Target, the FAD-binding FR-type domain of the Pseudomonas putida toluate 1,2-dioxygenase electron transfer component: QAGYQAAISNVRQLSESTIALSIKSASLNQLAFLPGQYVNLQVPGSDQTRAYSFSSLQKDGEVSFLIRKLPGGLMSSFLTSLAKVGDSVSLAGPLGAFYLR

Starting minibinder: SAERKRVLRRFKRAVREDYGGSGGPLKVPADNVAILVDLILDDRVERESRAAARDRLRRVVRAYPNPGRRRLRERVLALLDAAPD

Co-folded model of the target and the binder:
């Protein structure tokens, strides 16, 4: 799987339980993925990663994710309390596929 | 409509049953389906965000490989392709 570095381009709460995150970088123009695939995002300031499915197609080096707010969650806390446009985010992917029988 | 809500909730449940219980790699797309359905059905979510969630769910449903759910998938696509709320 490929690794990328990108910057937060938008963070918006869509509902009481869901945050939309967009990230952008020129290197993401190389990112190709299928419906149902996901990435591992590194939580900024931590060694930990969290997996999220894409919520948009890639356009102009930008991709988006829908992230469930979890009380006490490391990524949720970052996104609600510390995140700013321009913050650096590491990600690896694409990963996954739906199971076929 | 009540029919739309019932069908979308049924799909959310079906994907969770098929993929969501093990903590394996398919749990991530199952969780995403749940988020998309919840956004579509929450009238407090902005219209544009609900429309984007519908578009994304349509793509995910078309890619959903489980042949045992073909009839349910077809119903979901028909409802998503109908006029939005």
């Amino acid at each position: 799987q490929a690794g990328y570095q990108a910057a937060i381009s938008n963070v918006r709460q869509l509902s009481e339980s869901t945050i939309a995150l967009s990230i952008k970088s020129a290197s993401l123009n190389q990112l190709a993925f299928l419906p149902g695939q996901y990435v591992n995002l590194q939580v900024p300031g931590s060694d930990q990663t969290r997996a999220y499915s894409f919520s948009s197609l890639q356009k102009d080096g930008e991709v988006s994710f829908l992230i469930r707010k979890l009380p006490g969650g490391l990524m949720s806390s970052f996104l609600t309390s510390l995140a700013k446009v321009g913050d650096s985010v590491s990600l690896a992917g694409p990963l996954g596929a739906f199971y076929l029988r | 409509s009540a029919e739309r809500k019932r069908v979308l909730r049924r799909f959310k449940r079906a994907v969770r049953e098929d993929y969501g219980g093990s903590g394996g790699p398919l749990k991530v797309p199952a969780d995403n389906v749940a988020i998309l359905v919840d956004l579509i059905l929450d009238d407090r979510v902005e219209r544009e965000s609900r429309a984007a969630a519908r578009d994304r769910l349509r793509r995910v449903v078309r890619a959903y490989p489980n042949p045992g759910r073909r009839r349910l998938r077809e119903r979901v696509l028909a409802l998503l392709d109908a006029a939005p709320d």

The site spans target strands bearing Arg12, Leu14, Tyr38, Ser53, Leu66 and Arg68, and loops bearing Pro35, Phe54 and Phe98. The binder meets it mainly through helices 2 and 3. All structures and outcomes here are computed, not measured. Each variant is built on the reference, the best design so far. Replacements are always in the binder and come in pairs, so neither member's effect is isolated.

The variant p.Asn32Arg + p.Glu46Leu alters a helix 2 contact with target Ser53 and a loop salt bridge to target Arg12. Evaluated together, the replacements greatly hurt predicted binding. No reliable complex emerges, perhaps because arginine crowds the site and leucine cannot pair with a charge.

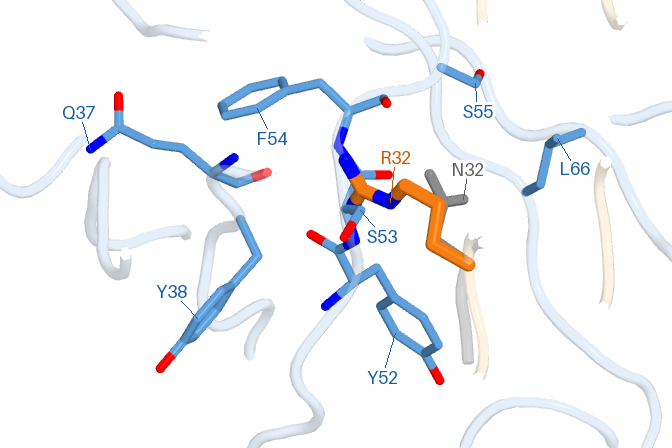
The p.Asn32Arg replacement overlaid on the reference pose near target Ser53 and Phe54, with the old side chain gray, the new orange and target residues blue. These views use one predicted model apiece and draw its polar contacts as dashes; the description keeps to bonds found in a majority of the models.

In p.Arg59Gln + p.Val60Phe, the original helix 3 residues rest against target Leu57 and Phe98, respectively. The binder's modelled hold is weaker. Gln59 only grazes Leu57, Phe60 skims target Pro35 and Gly36, and binder Pro29 and Tyr64 lose Phe98. The larger ring may displace its neighbours.

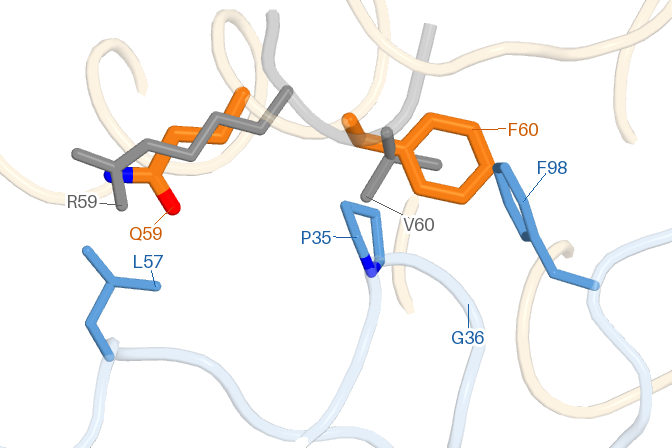
The p.Arg59Gln + p.Val60Phe replacements with target Pro35, Gly36, Leu57 and Phe98.

On helix 2, p.Ala34Met + p.Ile35His changes an alanine that brushes target Arg68 and an isoleucine lying against target Leu66 and Arg68. Predicted binding worsens sharply. The binder's placement is uncertain, and a polar ring plausibly suits this patch less than a branched hydrocarbon does.

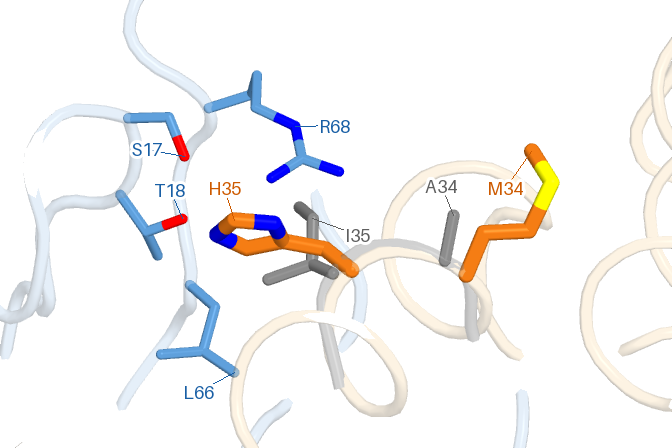
The p.Ala34Met + p.Ile35His replacements overlaid on the reference pose near target Leu66 and Arg68.

With p.Leu26Ala + p.Glu46Met, the residues replaced are a helix 2 leucine skimming target Ala97 and Phe98, and the partner of target Arg12. The pair does heavy damage to computed binding. No dependable pose results. Since Leu26 makes little contact, the missing salt bridge is the likelier cause.

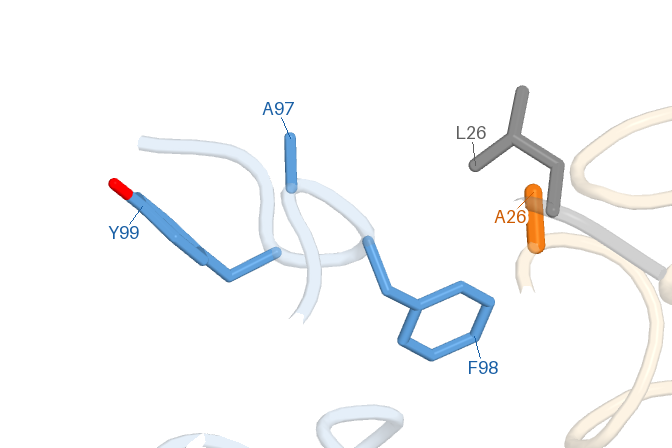
The p.Leu26Ala replacement with target Ala97 and Phe98.

In p.Pro29Asp + p.Tyr64Val, both original residues, on helix 2 and a loop, contact target Phe98, and the proline also meets target Gly36. The predicted hold is much weaker. Both new residues only brush the target, and binder Val60 also loses Phe98, suggesting that a nonpolar cluster around that ring comes apart.

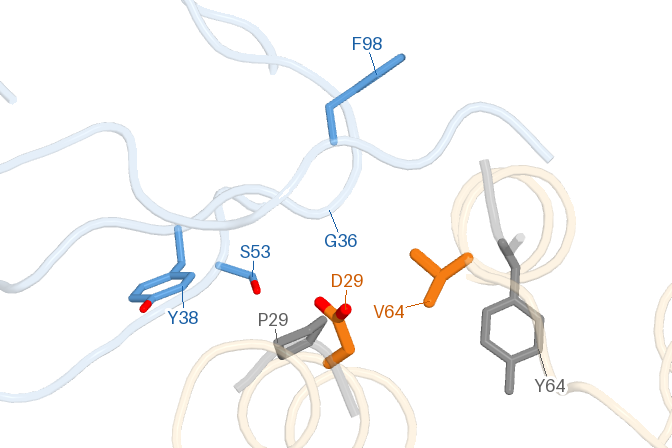
The p.Pro29Asp + p.Tyr64Val replacements with target Gly36, Ser53 and Phe98.

The variant p.Ala30Leu + p.Ser49Thr changes a helix 2 residue without lasting target contact and a helix 3 serine hydrogen-bonded to target Arg12. Modelled binding worsens. Leu30 stays unengaged, Thr49 trades the hydrogen bond for contact with target Leu14, and binder Asn32, Leu39 and Arg59 lose contacts. The added methyl may shift the fit.

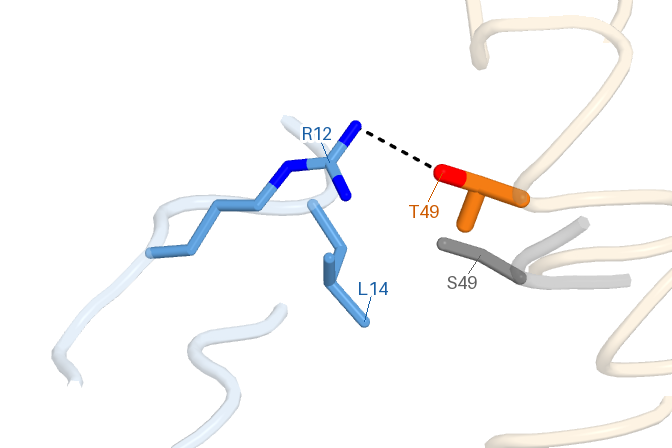
The p.Ser49Thr replacement with target Arg12 and Leu14.

In p.Ile35Thr + p.Arg56Leu, the isoleucine covers target Leu66 and Arg68, while the helix 3 arginine touches target Ser55 and hydrogen-bonds to the target's Phe54 backbone. The combination severely hurts predicted binding. No convincing complex forms, possibly because threonine offers less nonpolar surface and leucine's side chain cannot hydrogen-bond.

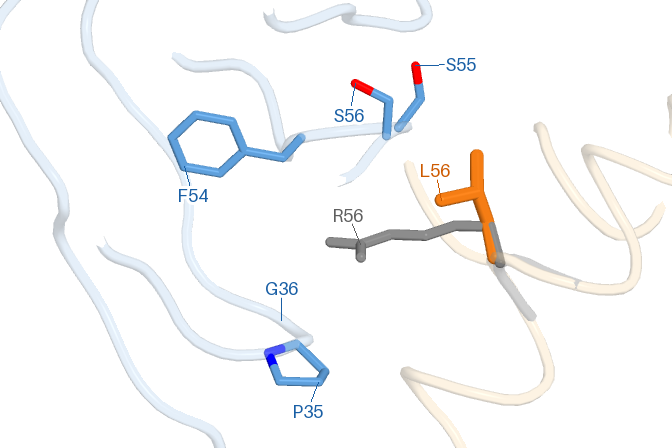
The p.Arg56Leu replacement overlaid on the reference pose near target Phe54 and Ser55.

The variant p.Leu39Tyr + p.Arg44Lys replaces a helix 2 leucine nestled among target Leu14, Thr18 and Leu66, and a loop arginine salt-bridged to target Glu16. The computed hold is far weaker. The pose is unresolved. Lysine keeps the charge, so tyrosine's bulk is the more obvious suspect.

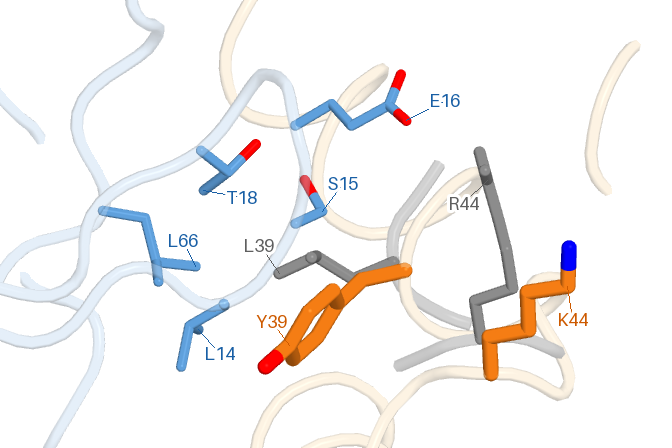
The p.Leu39Tyr + p.Arg44Lys replacements overlaid on the reference pose near target Leu14, Glu16, Thr18 and Leu66.

With p.Asp38Ser + p.Glu46Gly, the original acids, on helix 2 and a loop, form salt bridges to target Arg68 and Arg12, respectively. Predicted binding worsens greatly. The binder finds no reliable position, consistent with both arginines losing their charge partners.

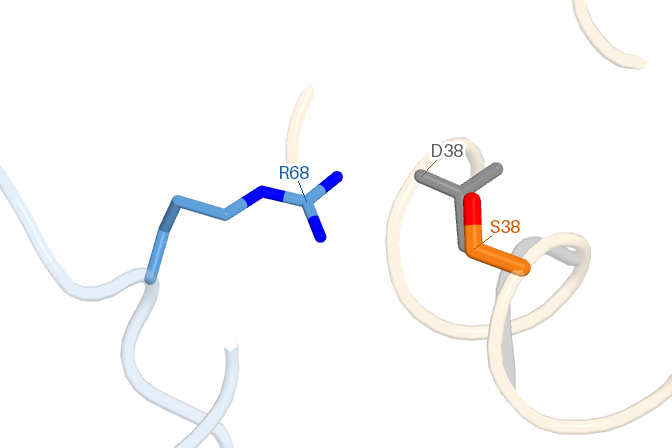
The p.Asp38Ser replacement overlaid on the reference pose near target Arg68.

In p.Val28Ile + p.Arg56Asn, the helix 2 valine lies against target Tyr38, Ala51 and Tyr52, and the arginine bonds to the target's Phe54 backbone. The pair helps predicted binding and becomes the reference. Ile28 contacts Tyr38 and Ala51, while Asn56 hydrogen-bonds to the target's Ser55 backbone. Slightly fuller packing, or a shorter and less flexible polar side chain, may account for the gain.

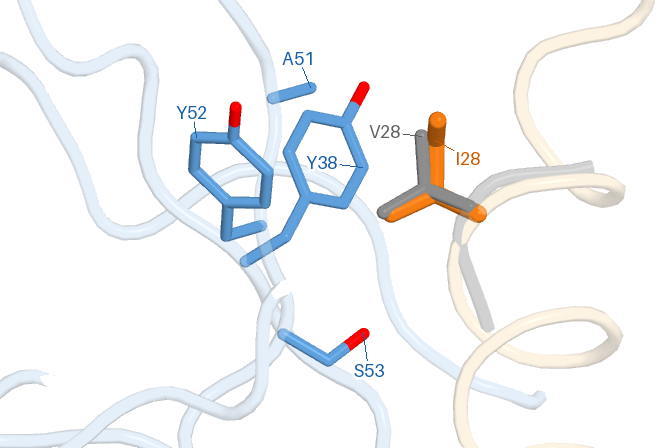
The p.Val28Ile replacement with target Tyr38, Ala51, Tyr52 and Ser53.

The variant p.Glu17Ser + p.Asn32Lys changes a helix 1 residue with no persistent target contact and the asparagine against target Ser53. The modelled hold is weaker. Ser17 remains unengaged, while Lys32 keeps Ser53 and adds a hydrogen bond to the target's Phe54 backbone. These contacts do not explain the decline, although arginine here also accompanies a loss.

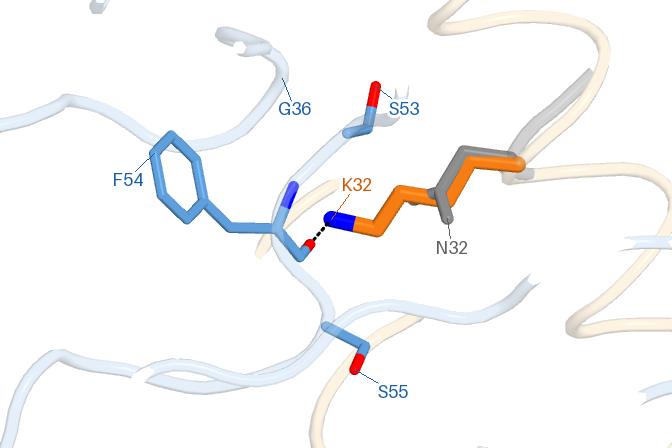
The p.Asn32Lys replacement with target Ser53 and Phe54.

In p.Tyr19Phe + p.Ile35Gln, the helix 1 tyrosine meets target Phe98 and Arg101, and the isoleucine meets target Leu66 and Arg68. Computed binding worsens markedly. Phe19 only grazes Phe98, whereas Gln35 retains both partners. As with histidine and threonine, placing a polar group against Leu66 may be costly.

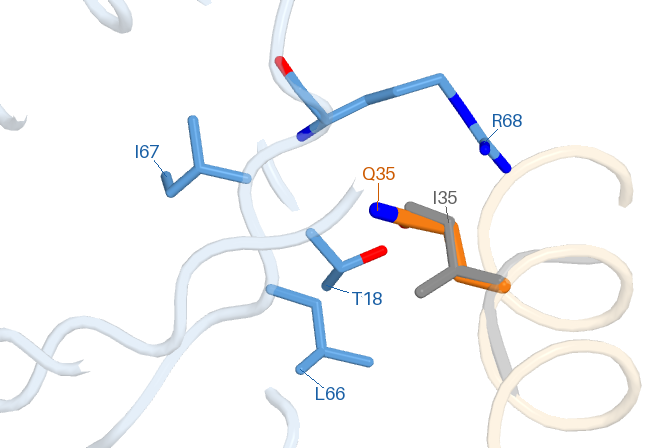
The p.Ile35Gln replacement with target Thr18, Leu66 and Arg68.

With p.Val15Thr + p.Pro65Lys, the helix 1 valine brushes target Phe98 and the loop proline touches target Leu100. The pair neither clearly helps nor hurts predicted binding, and the reference stands. Neither new residue keeps a steady contact, suggesting that these edge interactions contribute little.

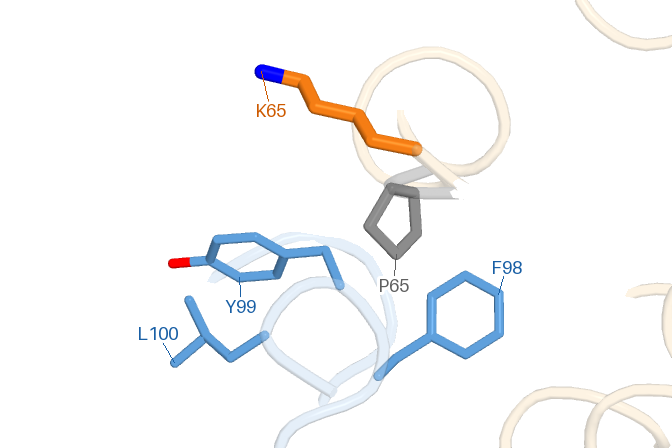
The p.Pro65Lys replacement with target Phe98, Tyr99 and Leu100.

The variant p.Leu26Glu + p.Leu36Glu replaces helix 2 leucines that skim target Ala97 and rest on target Leu66, respectively. The predicted hold is stronger, making this the reference. Glu26 has no lasting contact and Glu36 keeps Leu66. Binder Ile28 gains target Ser53, and binder Asn56 switches its bond to the target's Phe54 backbone. Added negative charge may suit the site's arginines, though neither glutamate forms a salt bridge to them.

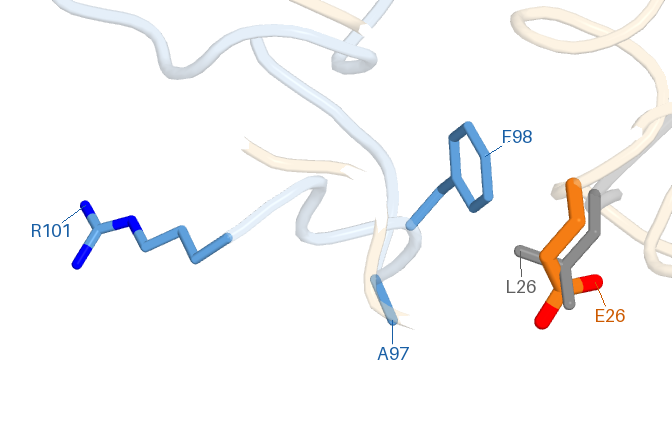
The p.Leu26Glu replacement with target Ala97, Phe98 and Arg101.

In p.Ile28Leu + p.Glu46Pro, the isoleucine spans target Tyr38 and Ala51 through Ser53, and the glutamate pairs with target Arg12. Modelled binding worsens steeply. Leu28 retains only Tyr38 and Ala51, and Pro46 just brushes Arg12 and target Leu14. New salt bridges from binder Glu48 to Arg12 and binder Glu26 to target Arg101 apparently cannot compensate.

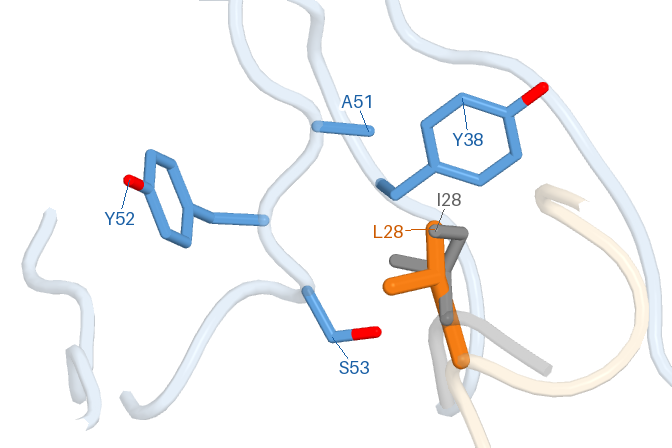
The p.Ile28Leu replacement with target Tyr38, Ala51, Tyr52 and Ser53.

The variant p.Tyr19Phe + p.Asp38Trp alters a tyrosine now only grazing target Phe98 and the aspartate paired with target Arg68. The replacements badly hurt predicted binding. No trustworthy pose remains. Exchanging the acid for a bulky ring is a plausible cause, but Phe19 also appears in an earlier large loss.

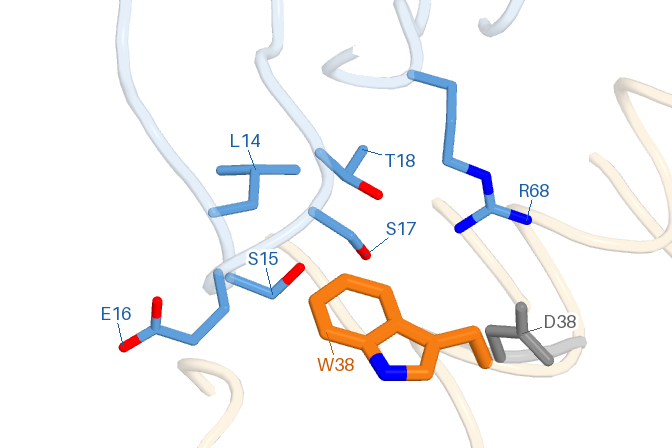
The p.Asp38Trp replacement overlaid on the reference pose near target Thr18 and Arg68.

The best design overall carries p.Leu26Glu + p.Val28Ile + p.Leu36Glu + p.Arg56Asn. Its interface is modelled with confidence, and its predicted binding is far better than that of the starting design.

Final sequence: SAERKRVLRRFKRAVREDYGGSGGPEKIPADNVAIEVDLILDDRVERESRAAARDNLRRVVRAYPNPGRRRLRERVLALLDAAPD

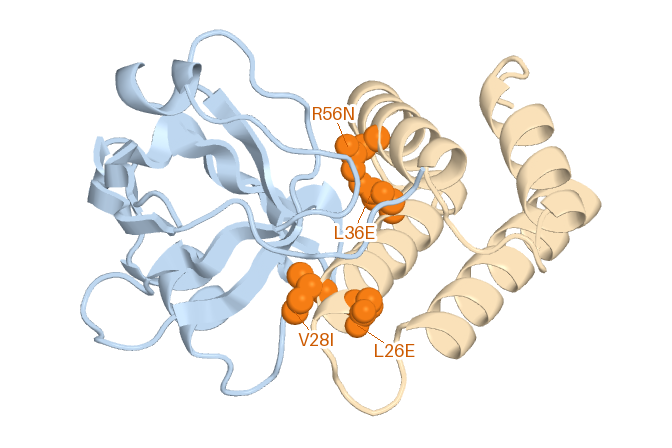
The final complex, with the target pale blue, the binder pale orange and side chains that differ from the start as orange spheres.

Within the limits of paired replacements, the predictions favor a nonpolar helix 2 face: binder Ile28 against target Tyr38 and Ala51 through Ser53, and binder Ile35 and Leu39 around target Leu66. Binder Pro29 and Tyr64 supply rings against target Phe98. The preferred polar anchors are binder Asp38 for target Arg68, binder Glu46 and Ser49 for target Arg12, and compact amides at binder positions 32 and 56 along target Ser53 to Ser55. Glutamate is accommodated at binder positions 26 and 36. The predictions argue against removing the acids at binder positions 38 and 46, and against polar residues at 35, long basic side chains at 32 and aromatic bulk at 39 or 60.